# A nanobody against the sulfurtransferase TusA

The target is the sulfurtransferase TusA from Gammaproteobacteria.

Target sequence: MPDRILDASGLHCPMPLLKTKLELNGMSPGQELEVIATDAGSARDIPAFLKLSSHELMSSSEADGCYHFVIRCGQR

Starting nanobody, numbered sequentially along the chain: QVQLVETGGGLVQPGGSLRLSCTASGFTMPPIYMTWYRQAPGKQRELVAVIRVSDDSTYYTDSVRGRFTISRDNTKNMVYLQMNSLKPEDTAVYYCNVVIDDSWGQGTQVTVSS

Backbone model:
Amino acid sequence: MPDRILDASGLHCPMPLLKTKLELNGMSPGQELEVIATDAGSARDIPAFLKLSSHELMSSSEADGCYHFVIRCGQR
Amino acid sequence: QVQLVETGGGLVQPGGSLRLSCTASGFTMPPIYMTWYRQAPGKQRELVAVIRVSDDSTYYTDSVRGRFTISRDNTKNMVYLQMNSLKPEDTAVYYCNVVIDDSWGQGTQVTVSS
């Protein structure tokens, strides 16, 4: 089970990424966040943001227009 | 260290216009989004506008859509907010931000009053 779940389904760019960042900022290193999104642009932006951050993308999947990411919170 | 400097605020009458500028520096990787937020006294900071760096697509909060325009200078790390048809409820300190960092500048005060 992830430590937190962010349901960003139905939200459009830029909200899924901005909310993901906000959630991670409130978490401790090593904790896991699951993000659920339905916006295709956000599905590209979230991994791109993670590559530039200390956070780690643990898994990424897509089914029926629903995108799931599991992210491990990194060091600040 | 990201540095953000907002300029262009001032006192303006209702219906007037202002153009805000933000110089962003000190980041080693390009931002994904460049954003404007605002904070009125006694209120939480709220999102105003976003520009996506990869394709310059834009987003506006409902209260400013059609009146404000976000843009950026591709040759500089600058973002702008053109504010037209200003209303008293637009009075706030305006801040720019980049999504890859949690730093905030001093902001620039916009006051819309007769």
């Amino acid at each position: 089970m992830p430590d937190r779940i962010l349901d960003a389904s139905g939200l459009h760019c830029p909200m899924p990424l901005l909310k993901t960042k906000l959630e991670l900022n409130g978490m401790s290193p090593g904790q896991e966040l699951e993000v659920i999104a339905t916006d295709a642009g956000s599905a590209r932006d979230i991994p791109a943001f993670l590559k530039l951050s200390s956070h780690e993308l643990m898994s990424s999947s897509e089914a029926d227009g629903c995108y799931h990411f599991v992210i491990r919170c990194g060091q600040r | 260290q990201v540095q953000l400097v907002e300029t262009g605020g001032g006192l303006v009458q209702p219906g007037g216009s202002l153009r805000l500028s933000c110089t962003a520096s000190g980041f080693t990787m390009p931002p994904i989004y460049m954003t404007w937020y605002r904070q009125a006294p006694g209120k939480q900071r709220e999102l105003v506008a976003v520009i996506r760096v990869s394709d310059d697509s834009t987003y506006y909060t409902d209260s400013v859509r059609g009146r404000f325009t976000i843009s950026r200078d591709n040759t500089k790390n600058m973002v702008y907010l053109q504010m037209n048809s200003l209303k008293p409820e637009d009075t706030a300190v305006y801040y720019c931000n980049v999504v890859i960092d949690d730093s905030w500048g001093q902001g620039t005060q916009v006051t819309v009053s007769s």

All structures and effects on binding described here are computed, not measured.

## 1. Tyr59→Ile and Asp102→Tyr

With Tyr59→Ile in CDR2 and Asp102→Tyr in CDR3, the nanobody is a far poorer predicted binder than the starting design. Its Tyr59 rests on the target's Pro14, while Asp102 forms a salt bridge with target Lys21 and a hydrogen bond to target Asn25. The mutant has no reliable pose, and the loss cannot be assigned to either mutation.

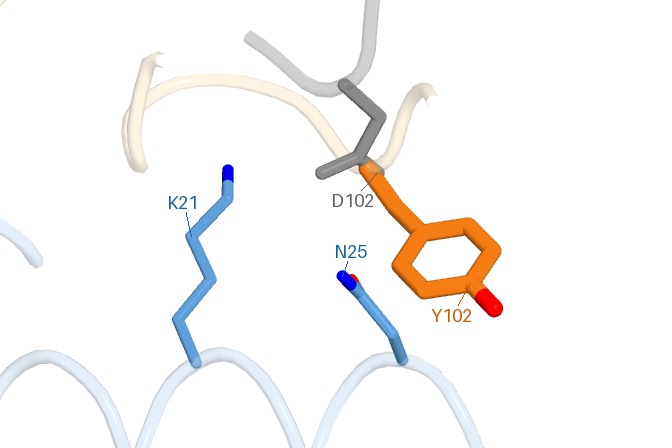
Asp102→Tyr beside target Lys21 and Asn25, with the old side chain gray, the new one orange and target residues blue. Here and below, any dashes link polar atoms that lie close in one sampled model; the text counts only contacts that most of the models share.

## 2. Ile32→Leu and Tyr59→Asn

Pairing Ile32→Leu in CDR1 with Tyr59→Asn gives a much poorer predicted binder. The nanobody's Ile32 nestles against Asp45, Ala48, Phe49 and Leu52 on a target helix. Leucine is equally hydrophobic but branches differently, and asparagine offers the target's Pro14 a small polar group in place of a ring. Either could spoil the fit, and the mutant's placement is uncertain.

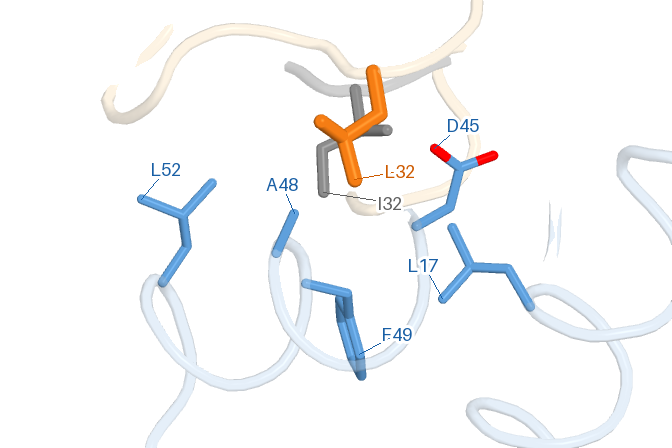
Ile32→Leu with target Leu17, Asp45, Ala48, Phe49 and Leu52.

## 3. Tyr33→Ile and Arg52→Asn

The mutant carrying Tyr33→Ile in CDR1 and Arg52→Asn in CDR2 is also a far poorer predicted binder. Tyr33 lies against the target's Cys13, Pro14, Leu17, Leu18 and Asp45, and hydrogen-bonds to that aspartate. Arg52, though close to the like charge of target Arg44, makes a salt bridge with the same aspartate and a hydrogen bond to the target backbone at Gly41. With both partners of Asp45 replaced, no convincing complex emerges.

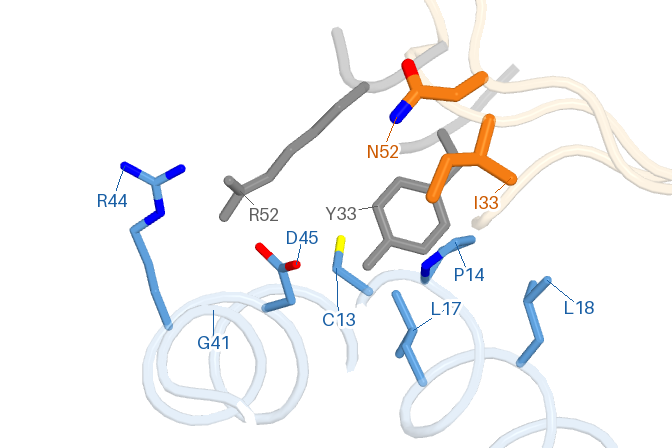
Tyr33→Ile and Arg52→Asn with target Cys13, Pro14, Leu17, Leu18, Gly41, Arg44 and Asp45.

## 4. Val99→Glu

Val99→Glu, in CDR3, makes a poorer predicted binder. The valine packs against target Leu17, and its backbone hydrogen-bonds to target Lys21. Glutamate merely grazes the target's Lys21 and Phe49. Elsewhere, the nanobody loses the Asp102 salt bridge and the packing of Tyr33 on target Asp45. A charge seems ill suited to this hydrophobic spot, even with a lysine nearby.

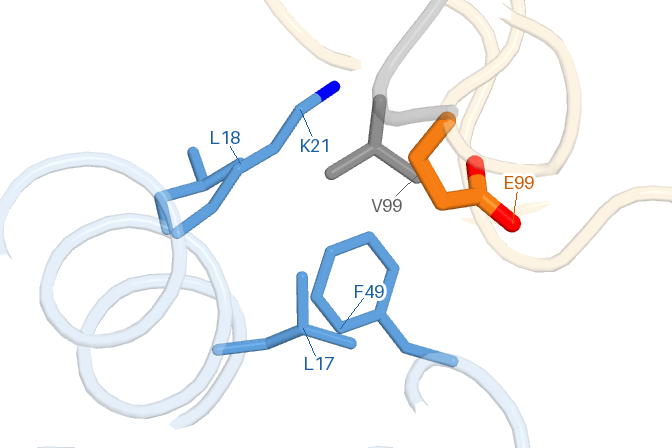
Val99→Glu with target Leu17, Leu18, Lys21 and Phe49.

## 5. Met29→Phe

Met29→Phe, in CDR1, yields a better predicted binder. Both side chains lean on the target's Leu52, so the partner is unchanged. A ring is broader and less flexible than methionine and may cover the leucine more effectively. This mutant becomes the best design so far, and Phe29 is carried forward.

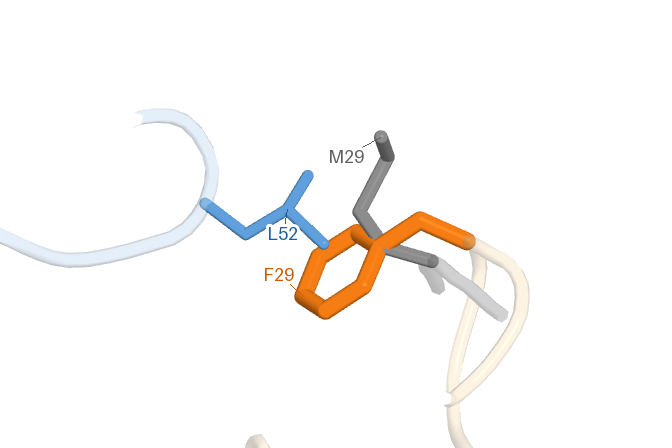
Met29→Phe beside target Leu52.

## 6. Arg52→Asp

After Arg52→Asp, the nanobody is a much poorer predicted binder than the best design so far. The arginine's salt bridge with target Asp45 is no longer possible, and the model cannot settle on a pose. Repulsion between the aspartates may contribute, or losing the long, positive side chain may be enough.

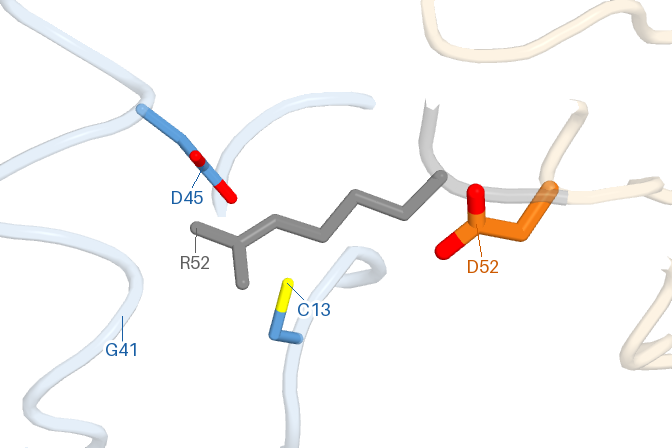
Arg52→Asp with target Cys13, Gly41 and Asp45.

## 7. Arg52→Asn

Arg52→Asn on its own gives a far poorer predicted binder, again without a dependable pose. Asparagine is neutral, so repulsion from target Asp45 is not needed to explain the loss. Both replacements at nanobody position 52 lack arginine's reach and positive charge, which suggests that the salt bridge anchors the complex.

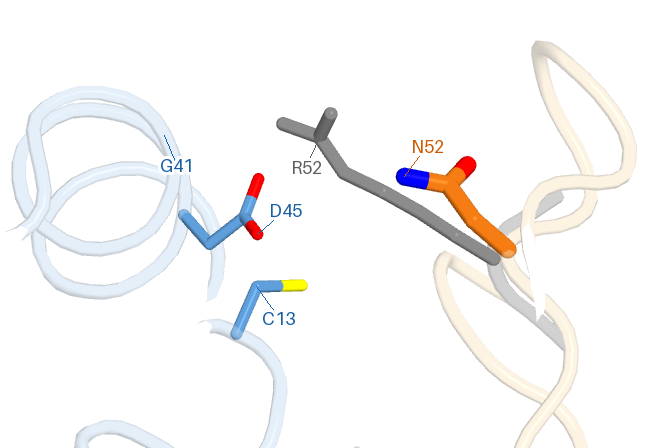
Arg52→Asn, laid onto the earlier design's pose, with target Cys13, Gly41 and Asp45.

## 8. Tyr59→Phe and Asp102→Asn

Together, Tyr59→Phe and Asp102→Asn produce a better predicted binder. In the best design so far, Tyr59 touches target Pro14 and Met15; phenylalanine keeps the proline contact. Asn102 preserves the hydrogen bond to target Asn25 but gives up the salt bridge with target Lys21, which is evidently dispensable. These contacts do not explain the gain, and neither mutation can be credited alone. Both are carried forward.

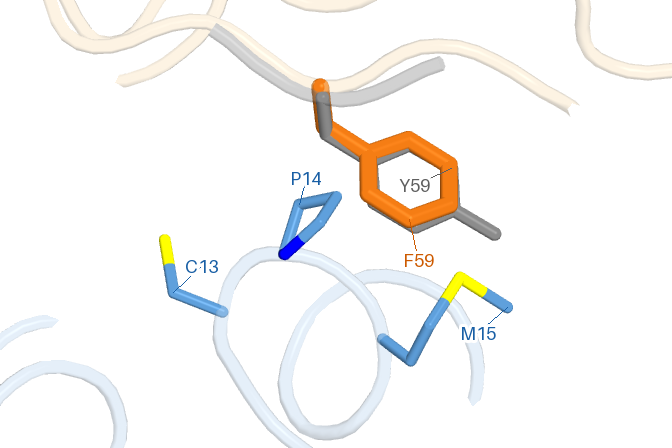
Tyr59→Phe with target Cys13, Pro14 and Met15.

## 9. Tyr33→Asn

The Tyr33→Asn mutant is a much poorer predicted binder and finds no well-defined position on the target. Asparagine can form hydrogen bonds, but it is probably too short and polar to cover the target's Cys13, Pro14, Leu17 and Leu18 while also reaching Asp45, as tyrosine does.

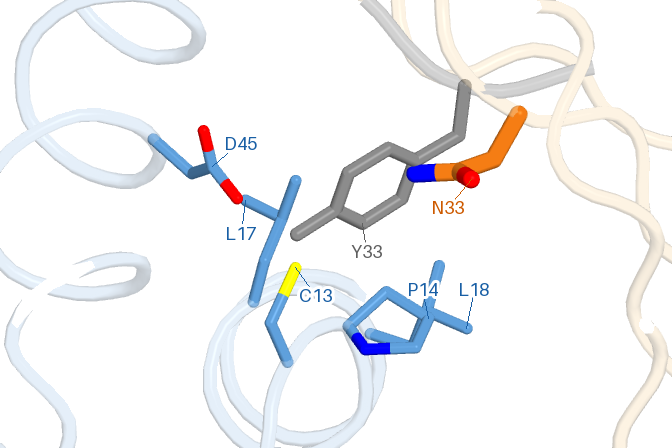
Tyr33→Asn with target Cys13, Pro14, Leu17, Leu18 and Asp45.

## 10. Phe29→Ile and Tyr33→Phe

Combining Phe29→Ile with Tyr33→Phe leaves a far poorer predicted binder, with no trustworthy pose. The first mutation shrinks the side chain that meets target Leu52. The second keeps the ring but removes the hydroxyl that can hydrogen-bond to target Asp45. This mutant cannot separate their effects.

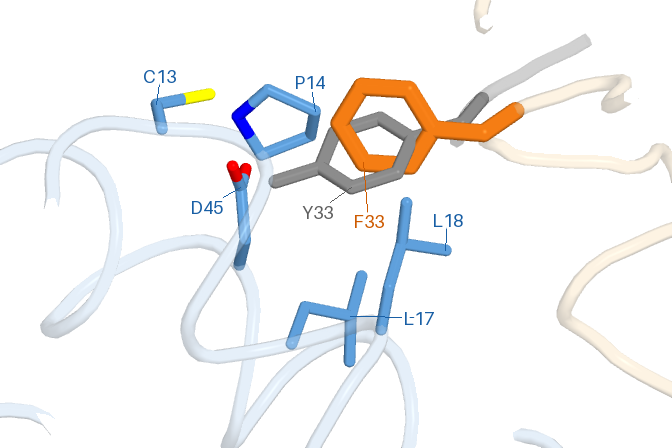
Tyr33→Phe with target Cys13, Pro14, Leu17, Leu18 and Asp45.

## 11. Tyr33→Phe and Asn102→Asp

A much poorer predicted binder results from Tyr33→Phe with Asn102→Asp, and its placement is again uncertain. Nanobody position 102, which hydrogen-bonds to target Asn25, simply regains an aspartate that earlier designs accommodated. Suspicion therefore falls on the missing hydroxyl of Tyr33 and its bond to target Asp45, although Tyr33→Phe is not tested alone.

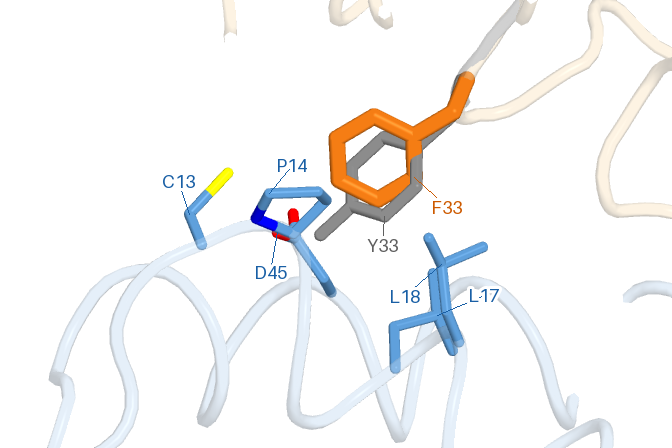
Tyr33→Phe amid target Cys13, Pro14, Leu17, Leu18 and Asp45.

## 12. Pro30→Asn and Val50→Phe

With Pro30→Asn in CDR1 and Val50→Phe in CDR2, the mutant is a far poorer predicted binder. Pro30 only brushes target Leu52, and asparagine makes no lasting contact. Phe50 keeps valine's contact with target Pro14 and adds target Cys13, but the nanobody's Tyr33 loses its packing on target Leu18. The larger ring may crowd the interface, or removing the proline may loosen CDR1.

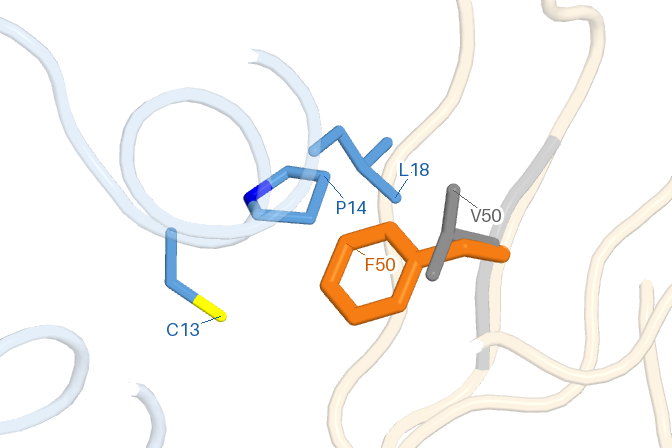
Val50→Phe with target Cys13, Pro14 and Leu18.

## 13. Val99→Asp

Val99→Asp makes the nanobody a much poorer predicted binder. The backbone hydrogen bond to target Lys21 survives, and the nanobody's Val98 gains one to the same lysine, but the packing on target Leu17 is gone. As with glutamate, trading a hydrophobic contact for a carboxylate appears costly, and the extra hydrogen bond does not compensate.

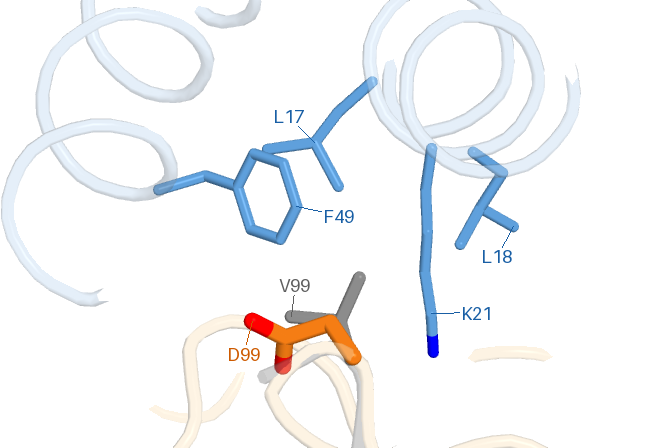
Val99→Asp with target Leu17, Leu18, Lys21 and Phe49.

## 14. Asp101→Asn

The CDR3 mutation Asp101→Asn gives a better predicted binder. Both residues hydrogen-bond to target Lys21 through their backbone, so the contacts offer no explanation. Removing the charge may help the loop's conformation or ease its approach to the target. Asn101 is carried forward in the best design so far.

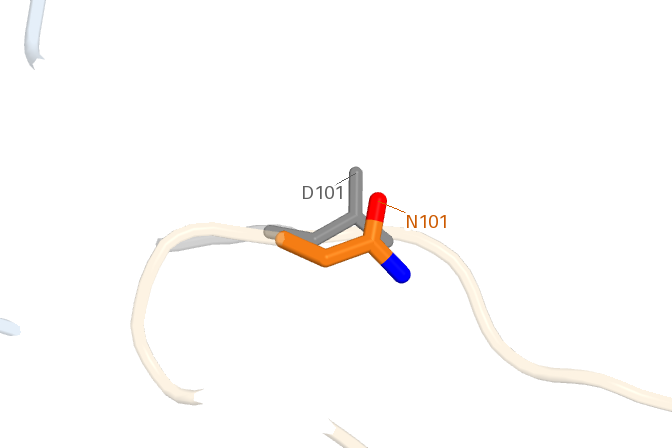
Asp101→Asn, with no target residue near enough to be drawn.

## 15. Phe59→Trp

Phe59→Trp leaves the nanobody about as good a predicted binder as before. In the best design so far, Phe59 meets target Pro14 and Met15, whereas tryptophan rests on the proline only. The site appears to accept a larger ring without rewarding it, and Phe59 stays.

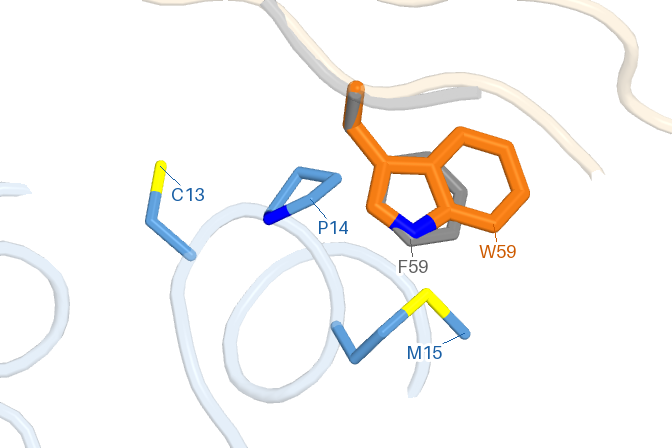
Phe59→Trp with target Cys13, Pro14 and Met15.

## 16. Ile100→Arg

With Ile100→Arg in CDR3, the nanobody is a far poorer predicted binder and has no credible pose. The isoleucine packs against target Leu52, as the nanobody's Phe29 does. A long, charged side chain is probably a poor match for this hydrophobic patch.

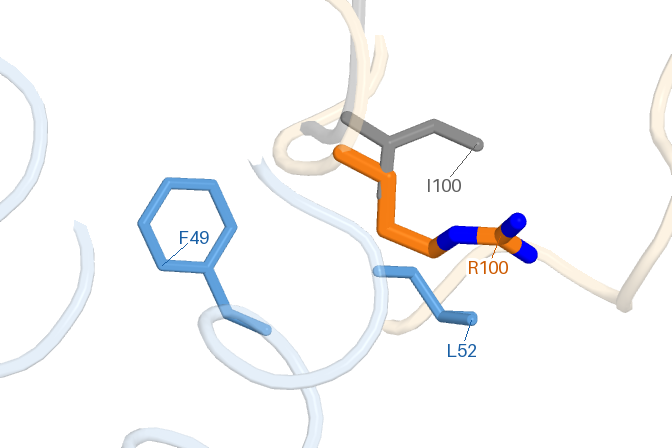
Ile100→Arg with target Phe49 and Leu52.

## The resulting design

The best design overall is mutant 14, which carries Met29→Phe, Tyr59→Phe, Asp101→Asn and Asp102→Asn. It is a far better predicted binder than the starting nanobody, and its interface is modelled with confidence.

Final sequence: QVQLVETGGGLVQPGGSLRLSCTASGFTFPPIYMTWYRQAPGKQRELVAVIRVSDDSTFYTDSVRGRFTISRDNTKNMVYLQMNSLKPEDTAVYYCNVVINNSWGQGTQVTVSS

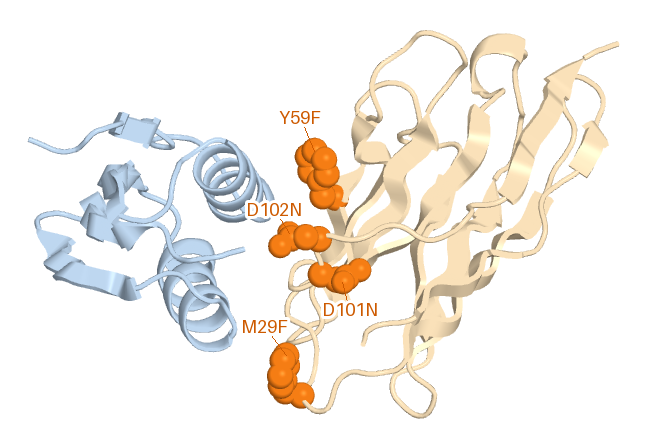
The whole final complex, with the target pale blue, the nanobody pale orange and the side chains that differ from the start as orange spheres.

## What TusA asks of a binder

The predictions favor a polar anchor on the target's Asp45, supplied by the nanobody's Tyr33 and Arg52. Tyrosine combines a hydrogen bond to the aspartate with a ring that covers target Cys13, Pro14, Leu17 and Leu18. Arginine adds the salt bridge and reaches the target backbone at Gly41. Every mutant that replaces either is a far poorer predicted binder.

Around this anchor, they favor hydrophobic side chains. The nanobody's Phe29 and Ile100 meet target Leu52, Ile32 sits on target Ala48 and Phe49, Val99 covers target Leu17, and framework Leu47 rests on target Leu18. Target Pro14 is met by Val50 and an aromatic ring at nanobody position 59, where phenylalanine and tryptophan serve about equally.

Near target Lys21, the predictions favor hydrogen bonds from a neutral CDR3, made in the final design by the backbones of Val99 and Asn101 and by Asn102. No salt bridge is needed there, though the benefit of asparagine is isolated only at position 101.

They disfavor acidic residues at nanobody position 99, arginine at 100, and short polar replacements for Tyr33 or Arg52. Leucine at 32 and phenylalanine at 50 also warrant caution, although each is tested only alongside another mutation.